# Side-chain replacements in a minibinder against a peptidase C39 domain

The target is a peptidase C39 domain-containing protein.

Target sequence: MRRIVHQTQPTPLSCIATCLAMLVGRKAHFVDAEFTQDYGQQKVDVPMALAPFNIMCKPQLAAGVHQLATGSLYLATVPSLMSAGLFHQIIIDTRSGKVEVFDPGQGVSKTTQYYVPPESPTLNPDSQFYDRLAFPLRTWILDYELVILDDAD

Starting minibinder sequence: SEEEEDLLEYKKLFGPLDFNTNLSVEELKERIESAKRKKKELIKKYKKRKKPTKLAKAFYIARLIGYDDQIEFFEMLLEEQKEKEAQ

Predicted starting complex, target first:
Amino acid sequence: MRRIVHQTQPTPLSCIATCLAMLVGRKAHFVDAEFTQDYGQQKVDVPMALAPFNIMCKPQLAAGVHQLATGSLYLATVPSLMSAGLFHQIIIDTRSGKVEVFDPGQGVSKTTQYYVPPESPTLNPDSQFYDRLAFPLRTWILDYELVILDDAD
Amino acid sequence: SEEEEDLLEYKKLFGPLDFNTNLSVEELKERIESAKRKKKELIKKYKKRKKPTKLAKAFYIARLIGYDDQIEFFEMLLEEQKEKEAQ
Repeated sequence: MRRIVHQTQPTPLSCIATCLAMLVGRKAHFVDAEFTQDYGQQKVDVPMALAPFNIMCKPQLAAGVHQLATGSLYLATVPSLMSAGLFHQIIIDTRSGKVEVFDPGQGVSKTTQYYVPPESPTLNPDSQFYDRLAFPLRTWILDYELVILDDAD
Repeated sequence: SEEEEDLLEYKKLFGPLDFNTNLSVEELKERIESAKRKKKELIKKYKKRKKPTKLAKAFYIARLIGYDDQIEFFEMLLEEQKEKEAQ
């Protein structure tokens, strides 16, 4: 089972490309340069971008699926904490049996909030890991469940 | 189809992450009031729509929560900034 290594989005517009970069293990700056403009021009979509890396995308949004399953990997759309009324992209990973969240907004600035699981110690003021920028994930739209086809854990 | 139109609207809602930092008390107040106003406008627009798609409803609920989350965060920053500017 491949671990997701967190990356911070390099530009204000690169949350989706940064999620892709974390999934494929490439640097977000390079993936953003290859993907973001073409995505905005509708020349590429997420399944097309991930297929060369043997990651299958199972659409969840059109099926109305919004409950997290244990043992799954997701691309999810969430409300932007920093831009009212807009959306942001994150990775939700339940493959370990715990909910893990990888938010491209984490690390962007000293005032940029990011999503964490609701039980994260970063939310607890008494924890050594407390971070006032951490915000509990409480709503999402599941774009895709992701299946990494070539990983042997 | 109506769901295809909703999906196109959804893609337009992926906008820039706001990098603004070091906001003054007045700037924070303006952000909070703007978010409250935009939330009210969203509610009014949605209530006028008959038979929204499942997708439109999911977007609406997520956007409402997003406005509330932003207001909660900026109210926290506002209290912190008021203390700083009082010193």

All structures and outcomes here are predictions from a structural model, plausible but not confirmed by measurement.

1. How is binding affected by G15F in the starting binder, our first parent sequence? Negatively, the model predicts. Gly15 sits in a binder loop, just grazing the target's Pro12, Leu13, Leu86 and Phe87. The phenylalanine cannot be placed with confidence, so there are no new contacts to read. The loop may need glycine's small size or backbone freedom, but that is an inference. We keep the glycine.

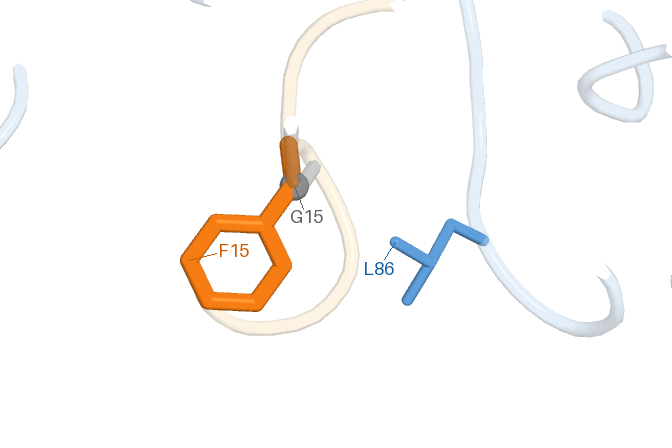
G15F beside the target's Leu86, with the old side chain in gray, the new one in orange and the target in blue. Throughout, dashed lines are the polar contacts of just the one model drawn; the discussion ignores those that don't recur across predictions.

2. Would L17Y compromise the binder's hold on the target? Unlikely; the predicted hold stays about the same. Leu17, in the same binder loop, rests against the target's Gln9, Met82 and Val108, while tyrosine lies against Pro12, Met82, His88 and Thr112. Both make a main-chain hydrogen bond to the backbone of Pro12. One set of packing partners seems to be traded for another of similar worth, and the parent sequence keeps leucine.

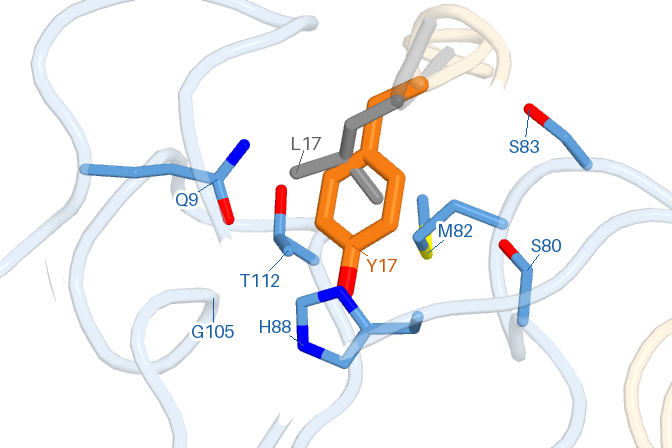
L17Y among target residues including Gln9, Met82, His88 and Thr112.

3. Is the T21S variant predicted to be the better binder? No, it is predicted to be comparable. Threonine and serine at this binder loop position both touch the target's Thr111. Serine keeps the hydroxyl and gives up a methyl group, which apparently contributes little here. The replacement is not carried forward.

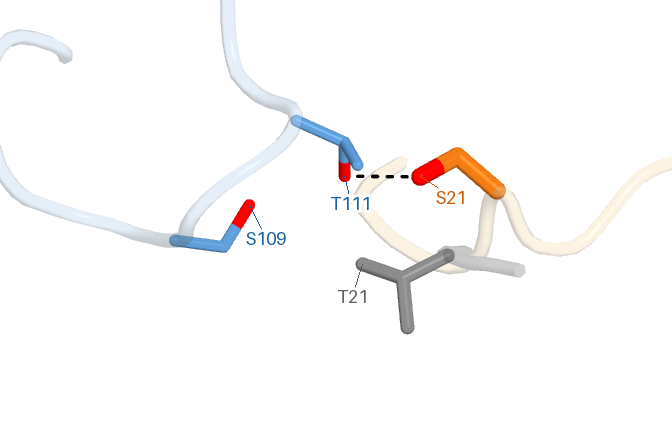
T21S with the target's Ser109 and Thr111.

4. Relative to the parent sequence, would I65V be expected to raise or lower binding? Neither; predicted binding is essentially unchanged. Ile65, on the binder's third helix, leans on the target's Thr139. Valine is also branched and nonpolar, and it reaches the same residue with one carbon fewer, so that carbon seems dispensable. Isoleucine stays.

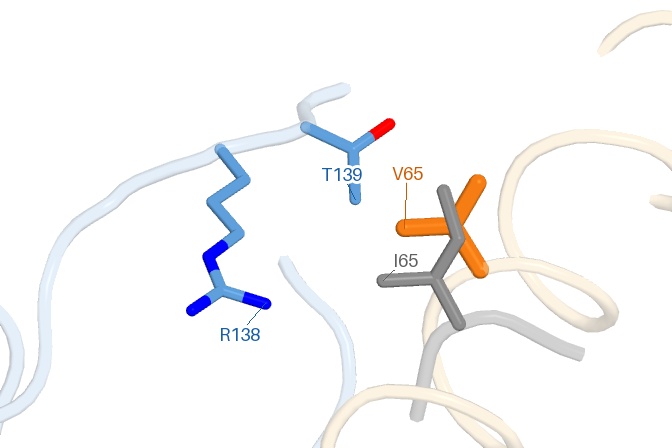
I65V near the target's Arg138 and Thr139.

5. How does F14Y affect binding? It doesn't, really, according to the model. The binder's loop residue Phe14 nestles among the target's Ile16, Thr77, Phe87, His88 and Gln89. Tyrosine keeps all these neighbours and adds hydrogen bonds to Thr77 and Gln89, while the binder's Leu17 gains contact with the target's His88. A hydroxyl must give up its bonds to water on entering an interface, and the new bonds may only repay that cost. The parent sequence retains Phe14.

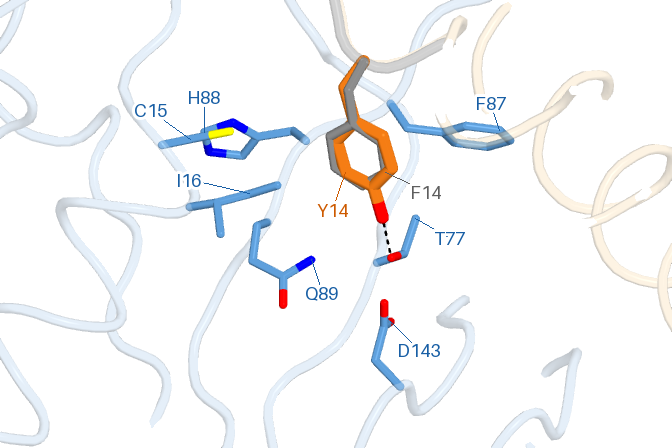
F14Y surrounded by target residues including Ile16, Thr77, Phe87, His88 and Gln89.

6. Would F59I be likely to loosen the binder's hold? No, the hold is predicted to tighten. Phe59, on the binder's third helix, contacts the target's Phe87 and Ile141, whereas isoleucine touches only Phe87. The binder's Gln70 also loses its hydrogen bond to the backbone of the target's Met82. These losses do not explain the gain, though a smaller side chain might let the helix settle more comfortably. This variant becomes the parent sequence.

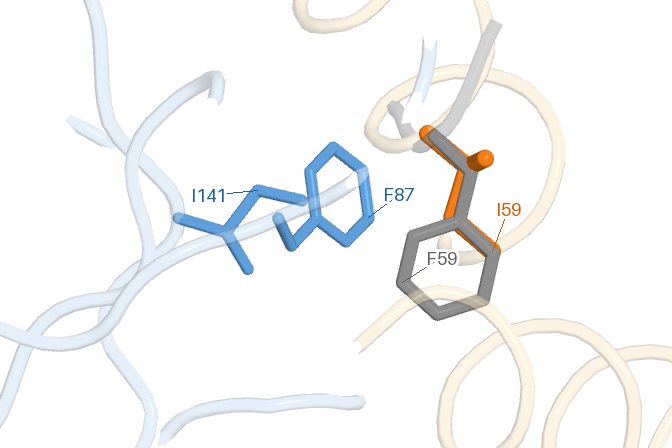
F59I with the target's Phe87 and Ile141.

7. Is the L13F variant predicted to bind better? No, it is predicted to bind far worse. Leu13, on the binder's first helix, lies against the target's Phe87, and the two backbones share a hydrogen bond. Phenylalanine preserves both interactions, so the contacts leave the large drop unexplained. Perhaps a flat, rigid ring fits this spot less well than leucine's branched tip. Leu13 remains.

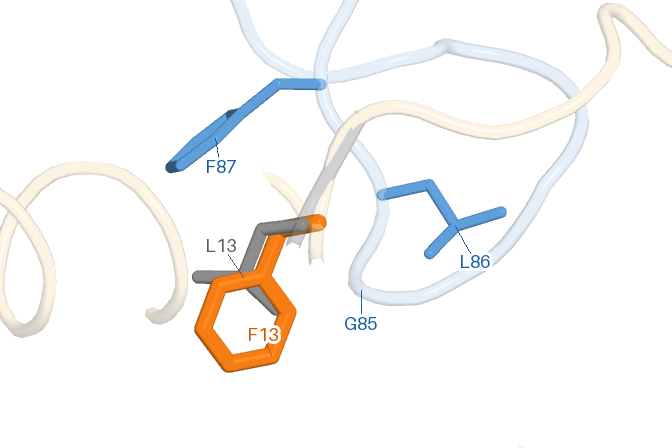
L13F beside the target's Gly85, Leu86 and Phe87.

8. Should we expect Q70S to raise or lower binding relative to the parent sequence? Raise it, the model predicts. Gln70, on the binder's third helix, touches the target's Leu81 and Ala84. Serine keeps the Ala84 contact and forms hydrogen bonds to the backbone of Ser80 and Leu81. Its short side chain probably holds a hydroxyl at a good distance from this target loop, with less flexibility to surrender than glutamine has. Q70S joins F59I in the parent sequence.

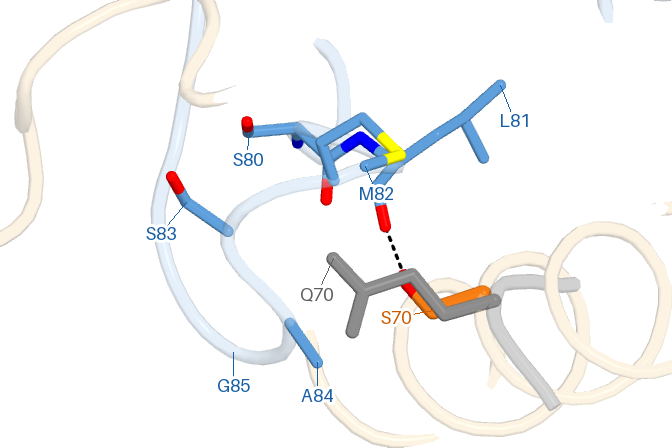
Q70S alongside the target loop from Ser80 to Gly85.

9. What does N20Q do to binding? Very little, by prediction. The binder's loop residue Asn20 only brushes the target's Thr111, and glutamine makes similarly faint contact with Met82. Extending the amide by one carbon appears to give it nothing substantial to hold, and we keep asparagine.

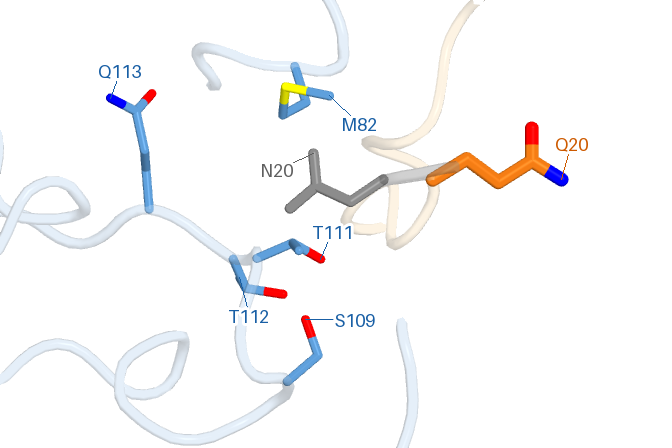
N20Q near the target's Met82, Ser109, Thr111, Thr112 and Gln113.

10. Would L17V weaken the hold on the target? Probably not; the modelled hold is about the same. In the current parent sequence, Leu17 contacts the target's Gln9, Pro12, His88 and Thr112. Valine packs against only Gln9 and His88 but retains the backbone hydrogen bond with Pro12. Meanwhile, the binder's Gly15 gains a backbone hydrogen bond with the target's Phe87, and the binder's Phe19 meets the target's Pro10. These adjustments along the loop may offset the lost packing. The replacement is not adopted.

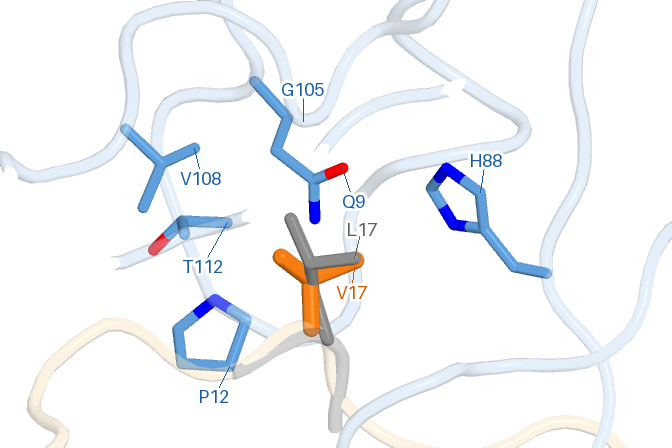
L17V among target residues including Gln9, Pro12, His88 and Thr112.

11. Does L13Y make the better predicted binder? No, it makes a worse one in the model. Like the binder's Leu13, tyrosine touches the target's Phe87 and keeps the hydrogen bond between their backbones. The penalty is smaller than with phenylalanine, and again the contacts do not account for it. Both results suggest that an aromatic ring is a poor substitute here, so leucine stays.

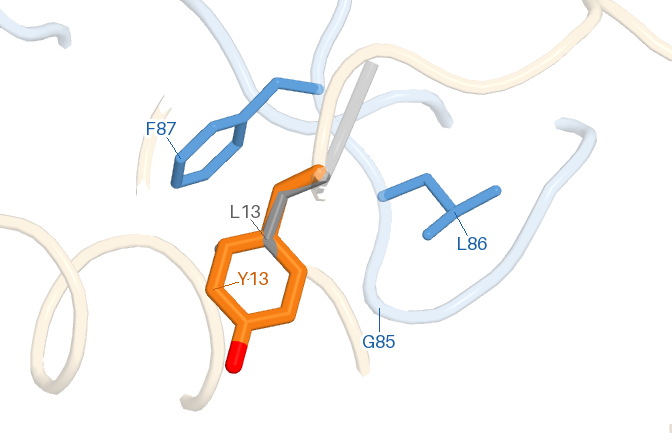
L13Y with the target's Gly85, Leu86 and Phe87.

12. Would L13N be expected to raise or lower binding against the parent sequence? Lower it, in all likelihood. Asparagine also preserves the packing and backbone bond with the target's Phe87. Elsewhere, the binder's Glu72 and Phe73 gain contact with the target's Phe135 and Leu81, respectively, and the binder's Ala58 loses the target's Ile141. Since a small polar residue also falls short, bulk alone cannot explain the results at this position. Leucine's shape and nonpolar character may both matter, and we retain it.

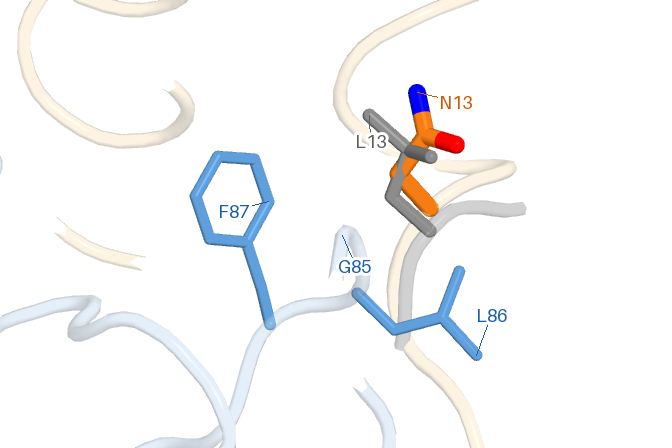
L13N next to the target's Gly85, Leu86 and Phe87.

13. How is binding affected by D18S? Hardly at all, the model suggests. Asp18, in the binder loop, makes only glancing contact with the target's Met82 and Thr112, while serine sits more closely against Met82. Neither the negative charge nor that small gain in packing seems decisive. The parent sequence keeps Asp18.

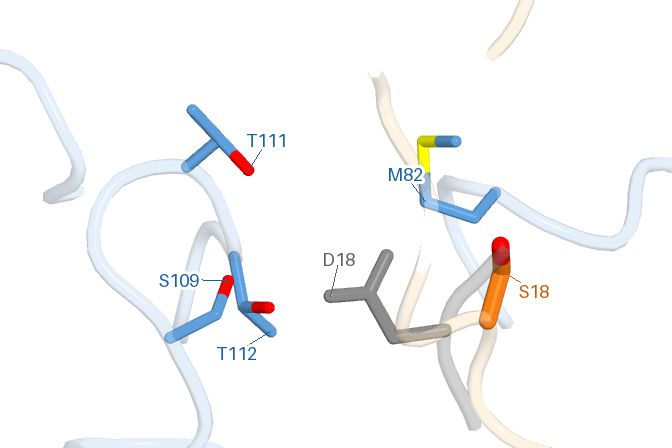
D18S near the target's Met82, Ser109, Thr111 and Thr112.

14. Would Y67W compromise the binder's hold? Yes, and the predicted loss is large. Tyr67, on the binder's third helix, lies against the target's Ala84 and Gly85, as does tryptophan. But the binder's Arg63 loses its hydrogen bond to the backbone of the target's Gly85, and the binder's Ser70 loses its bonds to the target's Ser80 and Leu81. The larger ring plausibly disturbs the fit along this target loop. New contacts from the binder's Leu17 to the target's Met82, and from the binder's Asp18 to the target's Ser83, including a backbone hydrogen bond, do not compensate. Tyr67 stays.

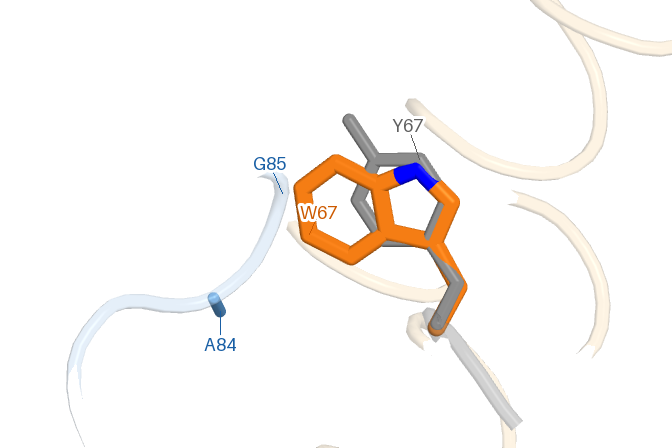
Y67W beside the target's Ala84 and Gly85.

15. Is the L17Q variant predicted to be the better binder here? Yes, it is predicted to be better. The binder's Leu17 packs among the target's Gln9, Pro12, His88 and Thr112, a largely polar group. Glutamine keeps the His88 packing and the backbone bond with Pro12, and adds hydrogen bonds to Gln9 and His88. Its amide probably matches those partners in a way that leucine, tyrosine and valine do not. Nearby, a backbone hydrogen bond to the target's Ser83 passes from the binder's Pro16 to Asp18. The binder's Phe19 and Glu72 also gain contact with the target's Thr112 and Phe135, respectively. L17Q enters the parent sequence.

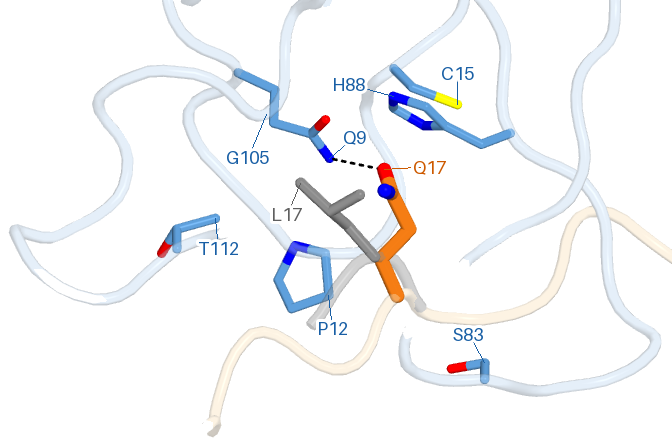
L17Q among target residues including Gln9, Pro12, Ser83 and His88.

16. Relative to this parent sequence, would Q17G raise or lower binding? Lower it, the model predicts. Glycine retains the backbone bond with the target's Pro12, but it has no side chain to bond with Gln9 and His88 or to rest against His88. The binder's Asp18 loses its backbone bond to the target's Ser83, and the binder's Ala58 and Glu72 lose their packing with the target's Ala63 and Phe135. The result supports a role for the glutamine side chain, although a floppier loop may contribute as well. We keep Gln17.

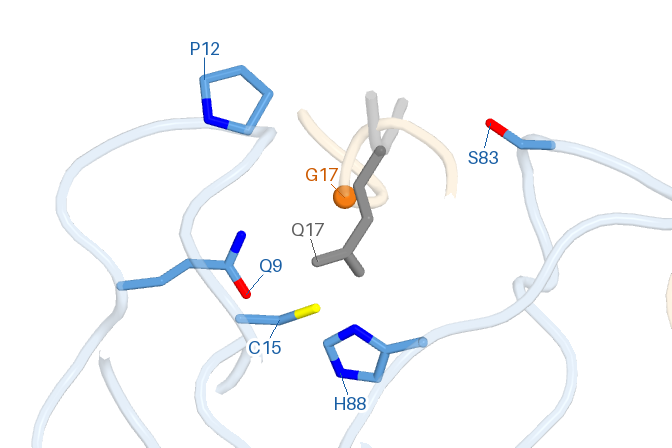
Q17G with the target's Gln9, Pro12, Cys15, Ser83 and His88.

17. How does N20L affect binding? Negatively, by prediction. The binder's Asn20 now only skims the target's Met82, whereas leucine presses against it and makes a backbone hydrogen bond to the target's Thr111. However, the binder's Gln17 loses its packing with the target's His88, and the binder's Phe19 comes away from the target's Gln9 and Thr112. The local gain appears to draw the loop out of a more useful arrangement, so Asn20 stays.

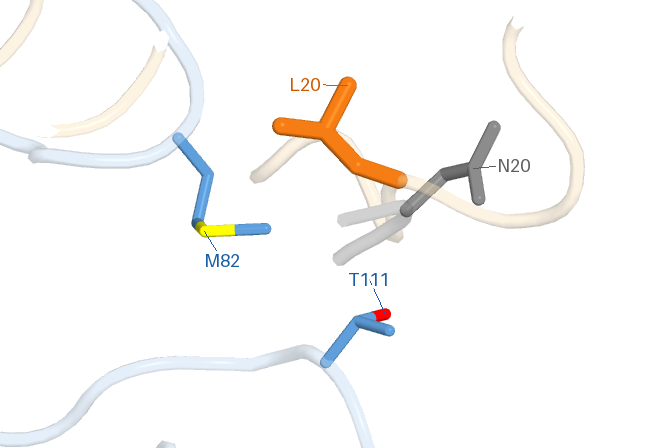
N20L near the target's Met82 and Thr111.

The best design overall carries F59I, Q70S and L17Q, and it is predicted to bind far better than the starting sequence.

Final sequence: SEEEEDLLEYKKLFGPQDFNTNLSVEELKERIESAKRKKKELIKKYKKRKKPTKLAKAIYIARLIGYDDSIEFFEMLLEEQKEKEAQ

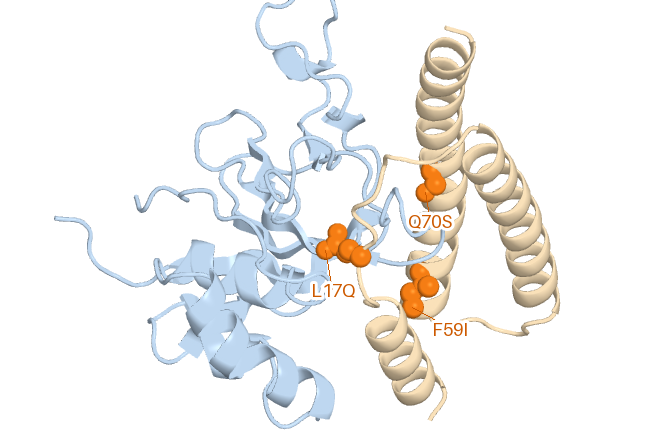
The whole final complex, with the target in pale blue, the binder in pale orange and the side chains changed by L17Q, F59I and Q70S as orange spheres.

What, then, does this target want from a binder? The predictions favor close packing around its Phe87, supplied by the binder's Tyr10, Leu13, Phe14, Ile59, Ala62 and Arg63. Within that group, position 13 prefers leucine to phenylalanine, tyrosine or asparagine, position 59 prefers isoleucine to phenylalanine, and position 14 accepts either phenylalanine or tyrosine.

Beside this patch, the predictions favor well-placed polar groups: glutamine at binder position 17 for the target's Gln9 and His88, and serine at binder position 70 for the backbone of the target's Ser80 and Leu81. The binder's Arg63 and Tyr67 engage the same target loop. Its Asp69 and Glu72 form modelled salt bridges with the target's Arg138, as its Glu80 does with the target's Arg132, though no variant tests their worth.

Modest replacements at binder positions 18, 20, 21 and 65 make little predicted difference. Besides keeping Leu13, the predictions favor avoiding phenylalanine in place of Gly15, leucine at position 20 and especially tryptophan at position 67. Those last two keep or gain contacts of their own while their neighbours lose theirs, so a replacement is best judged across the whole interface.